Side-chain recognition between a minibinder and a Pseudomonas amino acid adenylation protein

The target, a Pseudomonas amino acid adenylation protein or possibly one domain of it: MTTSLKPRRRRKPTKLQQGILYAAADLARFIVQVEDVAALLRRQGLADADCSDLEEMDKEQLRVLRDDFGLRLRGLD

The starting design, an 83-residue minibinder: HITPRIRDAIALIVGKLRRGVEAAKENAAELVENGISEEEGAARVAALRATAESVLSDISGLLDHLPEDKREFNRLANEFLSQ

Co-folded model of the target and the binder:
Amino acid sequence: MTTSLKPRRRRKPTKLQQGILYAAADLARFIVQVEDVAALLRRQGLADADCSDLEEMDKEQLRVLRDDFGLRLRGLD
Amino acid sequence: HITPRIRDAIALIVGKLRRGVEAAKENAAELVENGISEEEGAARVAALRATAESVLSDISGLLDHLPEDKREFNRLANEFLSQ
Repeated sequence: MTTSLKPRRRRKPTKLQQGILYAAADLARFIVQVEDVAALLRRQGLADADCSDLEEMDKEQLRVLRDDFGLRLRGLD
Repeated sequence: HITPRIRDAIALIVGKLRRGVEAAKENAAELVENGISEEEGAARVAALRATAESVLSDISGLLDHLPEDKREFNRLANEFLSQ
């Protein structure tokens, strides 16, 4: 119901959202149901997140999520 | 038996969510002091906590294939949520 402020920095994830992206990358390394990790990112509004500030190891796994499940994650290249 | 990388990822996930909630509490308190209502401040914290709970539930469901890691994740998540 809040309508007072709209973040202008949708390009950069919040600290919570950054934690979620790191969790997704780590989960994608270790579990079989990677499509469900992609679905988690969609539910959390992170399917198009800017990942430029993440570490390269985590970016590697996020590229798999982008390429195989059609997410629009950015900053991975 | 949990591998070190999965255990580290679990601790990182819960730790980042906890720090995000604590940062939101501090930010909301500052905003209330600077003019937003206490009700709006509490709503911001509640929304962030609800997001963290949703993420923790989703992650727990993804760990069905790793029962020892799921147990450790649920333990850490429950400690976080009890705070």

The site on the target is almost wholly helical. One stretch presents Lys15, Leu16, Gly19, Ile20, Tyr22, Ala23, Asp26, Leu27, Phe30 and Ile31. Val32 follows in a loop, and a second stretch adds Asp36, Leu40, Arg43 and Gln44.

All structures and changes in binding described here are computed, and none has been checked by experiment. Each step edits the current lead, the best design so far. At first this is the starting design, which cannot be placed on the target with confidence.

The first step concerns T51Y, in the binder's second helix. It is predicted to hurt binding to the target. A small polar side chain gives way to a large aromatic one, but neither version has a reliable placement, so no contact explains the loss. Thr51 stays.

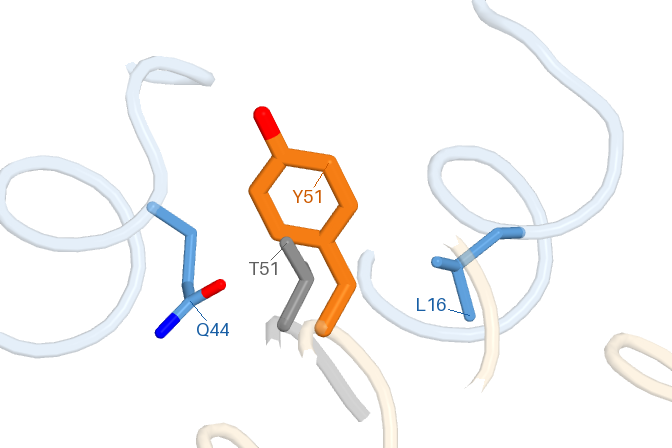
T51Y with target Leu16 and Gln44, the old side chain in gray, the new one in orange and the target's residues in blue. Here and below, any dashes link polar atoms that lie close in one sampled model; a bond that most other predictions lack is treated as absent in the text.

The complex formed by the target and the binder bearing L17K and D58A is predicted to be looser than with the current lead. The first helix trades a hydrophobic side chain for a positive charge, while the second loses a carboxylate. The binding geometry remains uncertain, and the two effects cannot be separated. Neither edit is kept.

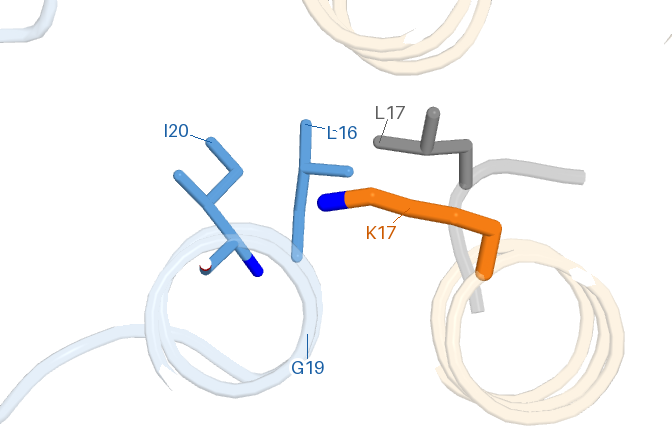
L17K with target Leu16, Gly19 and Ile20.

Engagement of the target by the variant with T51N and D58I is expected to wane. Both edits lie in the second helix, one adding an amide and the other replacing an acid with a branched hydrocarbon. There are no trustworthy contacts to compare, and both edits are set aside.

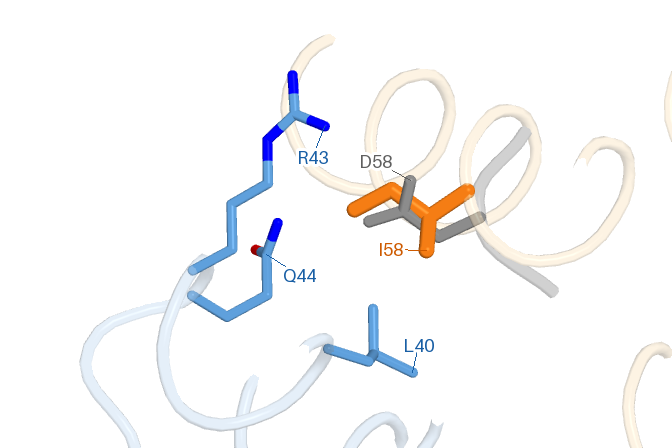
D58I with target Leu40, Arg43 and Gln44.

Carrying V55N, the binder forms a modelled interaction that is weaker than that of the current lead. Asparagine makes this spot on the second helix polar and may remove useful hydrophobic surface, though without a dependable model of the complex this is conjecture. The starting design remains the current lead.

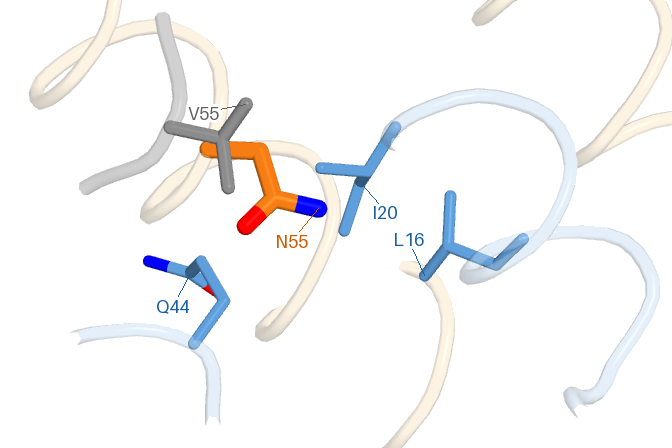
V55N with target Leu16, Ile20 and Gln44.

As for K16Y, in the first helix, the binder is predicted to hold the target far more tightly. With lysine there is no credible placement, whereas with tyrosine the binder settles into one, its ring lying against target Gly19 and Tyr22. Glycine leaves a shallow hollow on a helix, and a flat ring plausibly covers it while meeting the aromatic neighbor. The K16Y variant becomes the current lead.

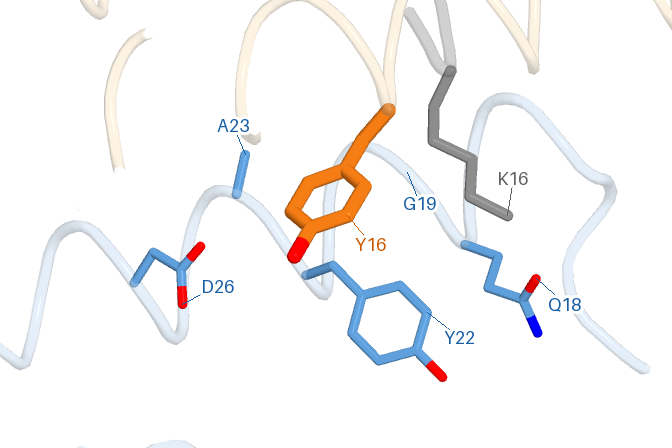
K16Y with target Gln18, Gly19, Tyr22, Ala23 and Asp26.

A52L, when placed in the current lead, leaves predicted binding about where it was. At this second-helix position, alanine and leucine alike only graze target Leu16. Elsewhere, binder Val21 and Asp58 come to rest on target Leu16 and Arg43, respectively, and binder Ser54 hydrogen-bonds to target Gln44. Binder Ile6 and Leu62, however, leave target Phe30 and Ile31. The gains and losses may offset each other, and Ala52 stays.

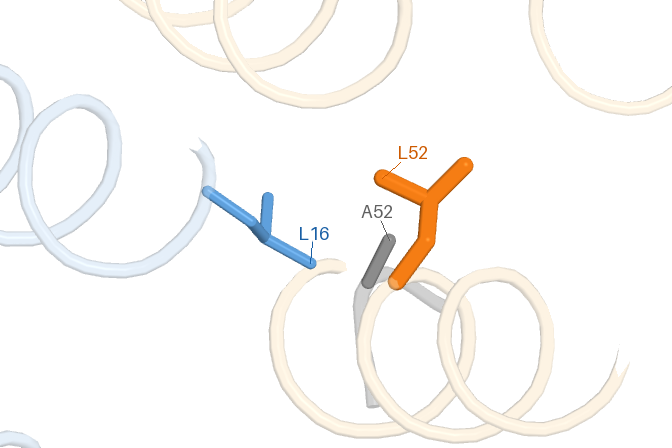
A52L with target Leu16.

Consider G20L, in the first helix. It is predicted to hurt binding severely. Binder Gly20 lightly brushes target Lys15 and Leu16, and with leucine in its place the complex no longer has a well-defined arrangement. The absence of a side chain probably lets the helices approach closely, so faint contact need not mean spare room. Glycine is retained.

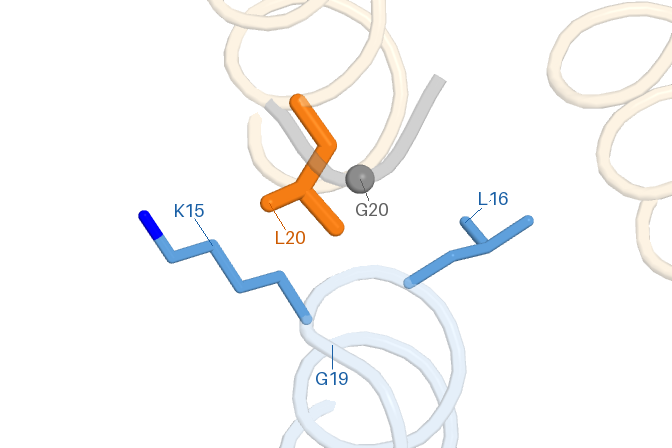
G20L with target Lys15, Leu16 and Gly19.

The complex with the binder bearing L12R is computed to be tighter than with the current lead. Leucine at this first-helix position scarcely reaches target Asp26, while arginine forms a salt bridge with it. That pairing apparently outweighs the nearby like charge of target Arg29. Binder Ser54 and Asp58 also gain hydrogen bonds to target Gln44, and binder Leu62 moves from target Ile31 to Val32. L12R joins K16Y in the current lead.

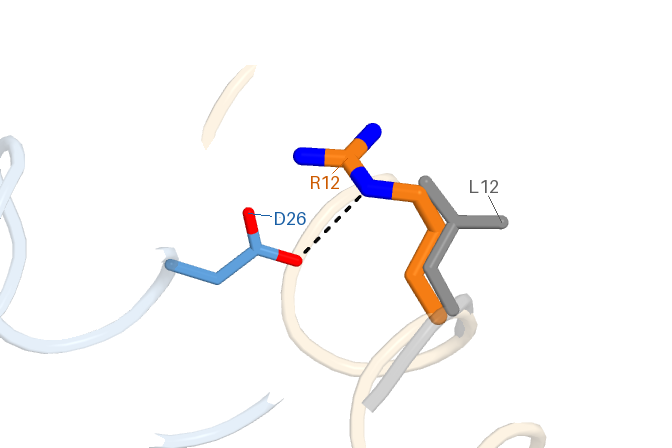
L12R with target Asp26.

Engagement of the target by the G20Y variant is predicted to fall sharply. Where glycine skims target Lys15 and Leu16, tyrosine presses on Lys15, Gln18 and Gly19, and binder Ala9 picks up target Ile31. Added contact is thus no guarantee of better fit. Both leucine and tyrosine fare badly here, which suggests that bulk itself is the difficulty. Gly20 stays.

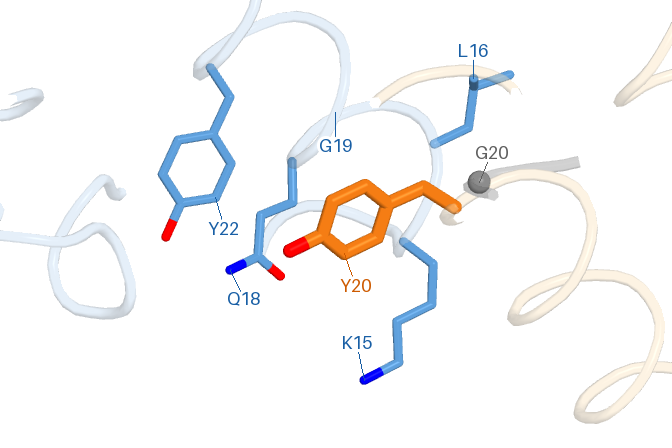
G20Y with target Lys15, Leu16, Gln18, Gly19 and Tyr22.

Carrying V21W in its first helix, the binder is expected to interact more weakly than the current lead does. Tryptophan, like valine, makes only glancing contact with target Leu16. Binder Ala9 and Ile10 gain packing against target Ile31, as does binder Leu17 against target Ala23, so the contacts do not account for the decline. The edit is dropped.

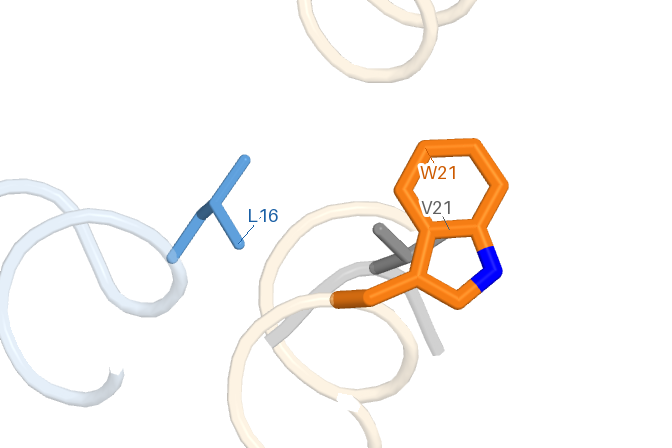
V21W with target Leu16.

In the case of I59F, in the second helix, the binder is predicted to hold the target far more loosely. Isoleucine rests on target Leu27, while phenylalanine spreads over Ala23, Ala24, Leu27 and Leu40. Binder Leu62 gains target Val37 and Leu40, but binder Leu48 leaves target Leu16, and binder His65 loses its hydrogen bond to the backbone of target Ile31. Losses at both ends suggest that the ring acts as a wedge in the middle of the interface. Ile59 stays.

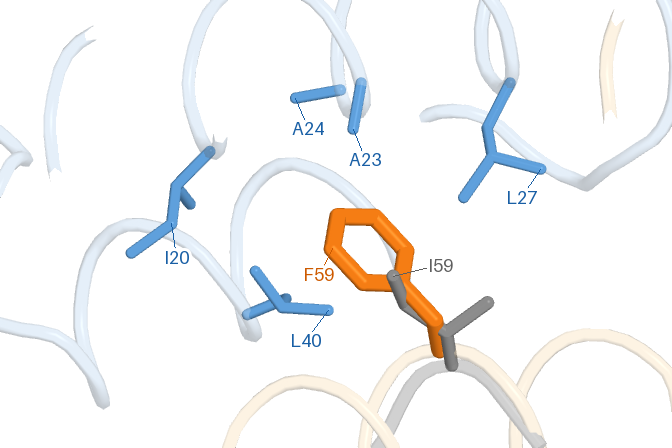
I59F with target Ile20, Ala23, Ala24, Leu27 and Leu40.

Y16M, when placed in the current lead, shifts computed binding unfavorably. The binder's tyrosine now covers target Gly19, Tyr22 and Ala23, of which methionine keeps only Tyr22. Binder Val21 gains target Leu16, while the bond from binder His65 to target Ile31 disappears. A flexible chain seems to cover this shallow patch less well than a ring, and tyrosine is retained.

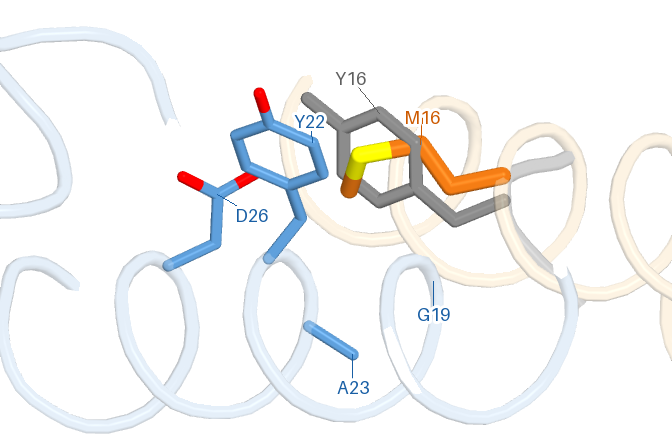
Y16M with target Gly19, Tyr22, Ala23 and Asp26.

The next step takes up V55Y, in the second helix. It makes no appreciable difference to predicted binding. Tyrosine preserves valine's packing against target Ile20 and Gln44 and adds Leu16. Binder Tyr16 gains a hydrogen bond to target Asp26, and binder Leu17 and Ala52 meet target Gly19 and Leu16, respectively. The position appears to tolerate bulk, though the contacts do not show why these additions bring no benefit. Val55 stays.

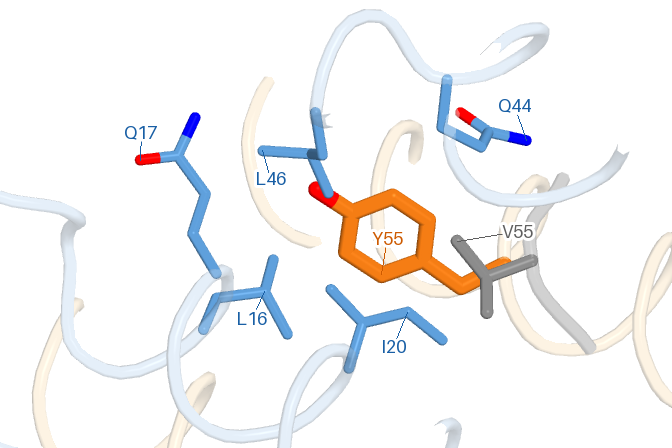
V55Y with target Leu16, Gln17, Ile20, Gln44 and Leu46.

The complex with the binder bearing R12V and H65Y is modelled as looser than with the current lead. Valine gives up the salt bridge and hardly touches target Asp26. In a binder loop, Tyr65 moves histidine's backbone hydrogen bond from target Ile31 to Val32 and lies against Gln33 as well as Val32. Binder Asp58 loses its bond to target Gln44, and binder Leu62 returns from target Val32 to Ile31. The missing charge pair is a plausible cause, but H65Y may contribute. Neither edit is kept.

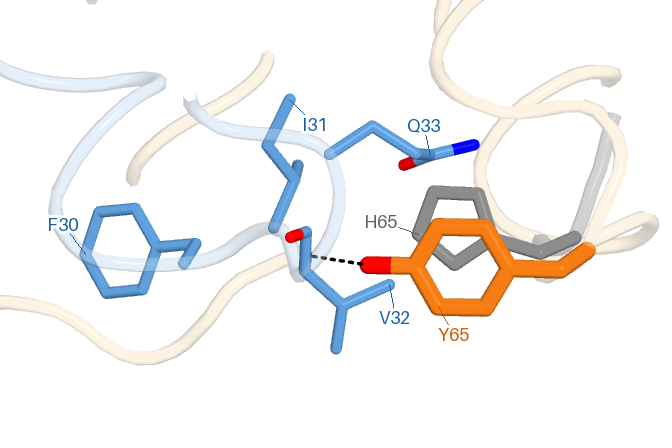
H65Y with target Phe30, Ile31, Val32 and Gln33.

Engagement of the target by the Y16L variant is expected to diminish. Like methionine, leucine keeps target Tyr22 but abandons Gly19 and Ala23. Binder Arg12 gains a salt bridge to the target's Asp58, while the binder's own Ser54 and Asp58 lose their bonds to target Gln44, and binder Leu62 leaves target Val32. Hydrophobicity alone seems insufficient at this position, and Tyr16 stays.

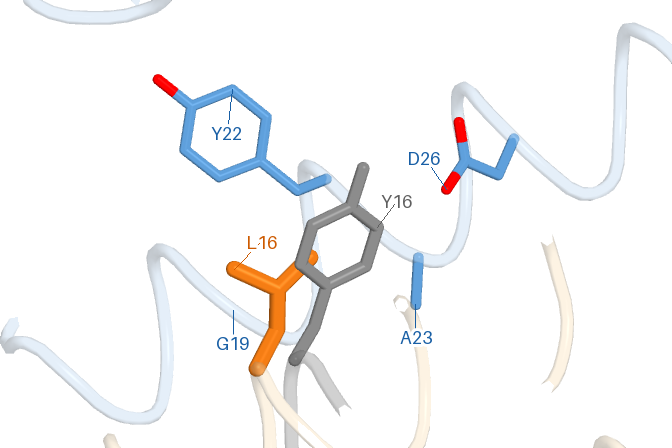
Y16L with target Gly19, Tyr22, Ala23 and Asp26.

Carrying I6Q and L48A, the binder forms a predicted interaction that is stronger than that of the current lead. In the first helix, Ile6 sits against target Phe30, whereas glutamine only brushes Phe30 and Ile31. In the second, Leu48 sits against target Leu16, which alanine scarcely reaches. Binder Ala9 and Leu66 now close onto target Ile31, although binder His65 loses its bond to that residue's backbone. Lighter contact at the edges may let the rest seat better, but neither edit can be credited alone. Both enter the current lead.

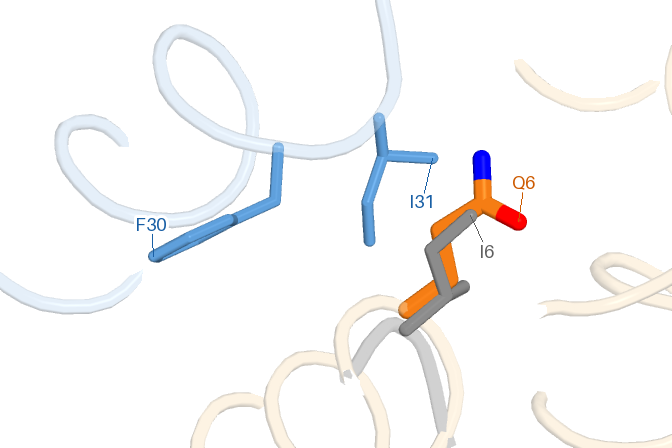
I6Q with target Phe30 and Ile31.

As for I13L, in the first helix, the binder is predicted to hold the target more loosely. Isoleucine fits against target Ala23, Asp26 and Leu27, and leucine keeps only Ala23 and Leu27. Binder Tyr16 gains packing and a hydrogen bond with target Asp26, but binder Ala9 parts from target Phe30 and Ile31. Since the two side chains are isomers, the position of the branch probably matters. Ile13 stays.

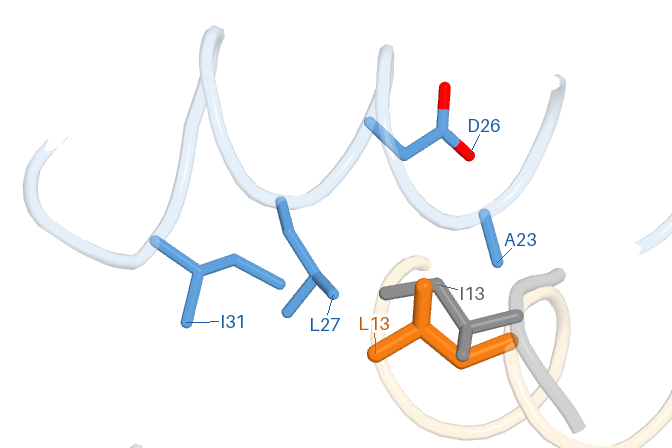
I13L with target Ala23, Asp26, Leu27 and Ile31.

The best design of the series carries I6Q, L12R, K16Y and L48A. Its interface is modelled with confidence, and its predicted binding is far better than that of the starting design.

Its sequence: HITPRQRDAIARIVGYLRRGVEAAKENAAELVENGISEEEGAARVAAARATAESVLSDISGLLDHLPEDKREFNRLANEFLSQ

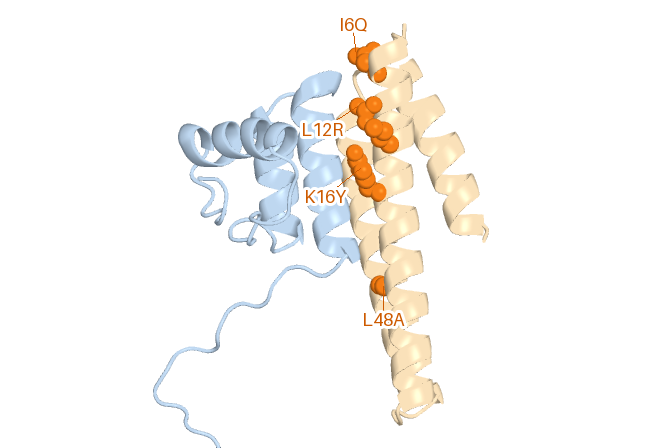
The whole final complex, with the target in pale blue, the binder in pale orange and the side chains that differ from the start as orange spheres.

The predictions favor a binder that lays two helices on this target, with a closely fitted hydrophobic center and polar partners alongside. On the first helix, position 16 does best with tyrosine, whose ring spans target Gly19, Tyr22 and Ala23. Position 12 favors arginine opposite target Asp26, and position 13 favors isoleucine against target Ala23, Asp26 and Leu27. Binder Ala9 and Ile10 meet target Ile31 at one end, while binder Leu17 and Ala23 meet target Ile20 and Lys15 toward the other.

On the second helix, moderately sized side chains carry the packing: Thr51 on target Leu16, Val55 on target Ile20 and Gln44, Ile59 on target Leu27, and Leu62 on target Val32 and Asp36. Binder Leu66 reaches target Ile31 from the following loop. Binder Ser54 and Asp58 hydrogen-bond to target Gln44, and that aspartate also pairs with target Arg43, though no step tests either residue alone. At the edges, binder Gln6 and Ala48 are favored as a pair over isoleucine and leucine.

Above all, the predictions argue against bulk at binder Gly20 and against phenylalanine at position 59. They also disfavor lysine, methionine or leucine at 16, leucine at 13 and tryptophan at 21, along with tyrosine at 51 and asparagine at 55, although those two are tested only in a design of uncertain placement. Leucine at 52 and tyrosine at 55 are tolerated without gain. On this surface, matching shape and charge is expected to count for more than adding contact.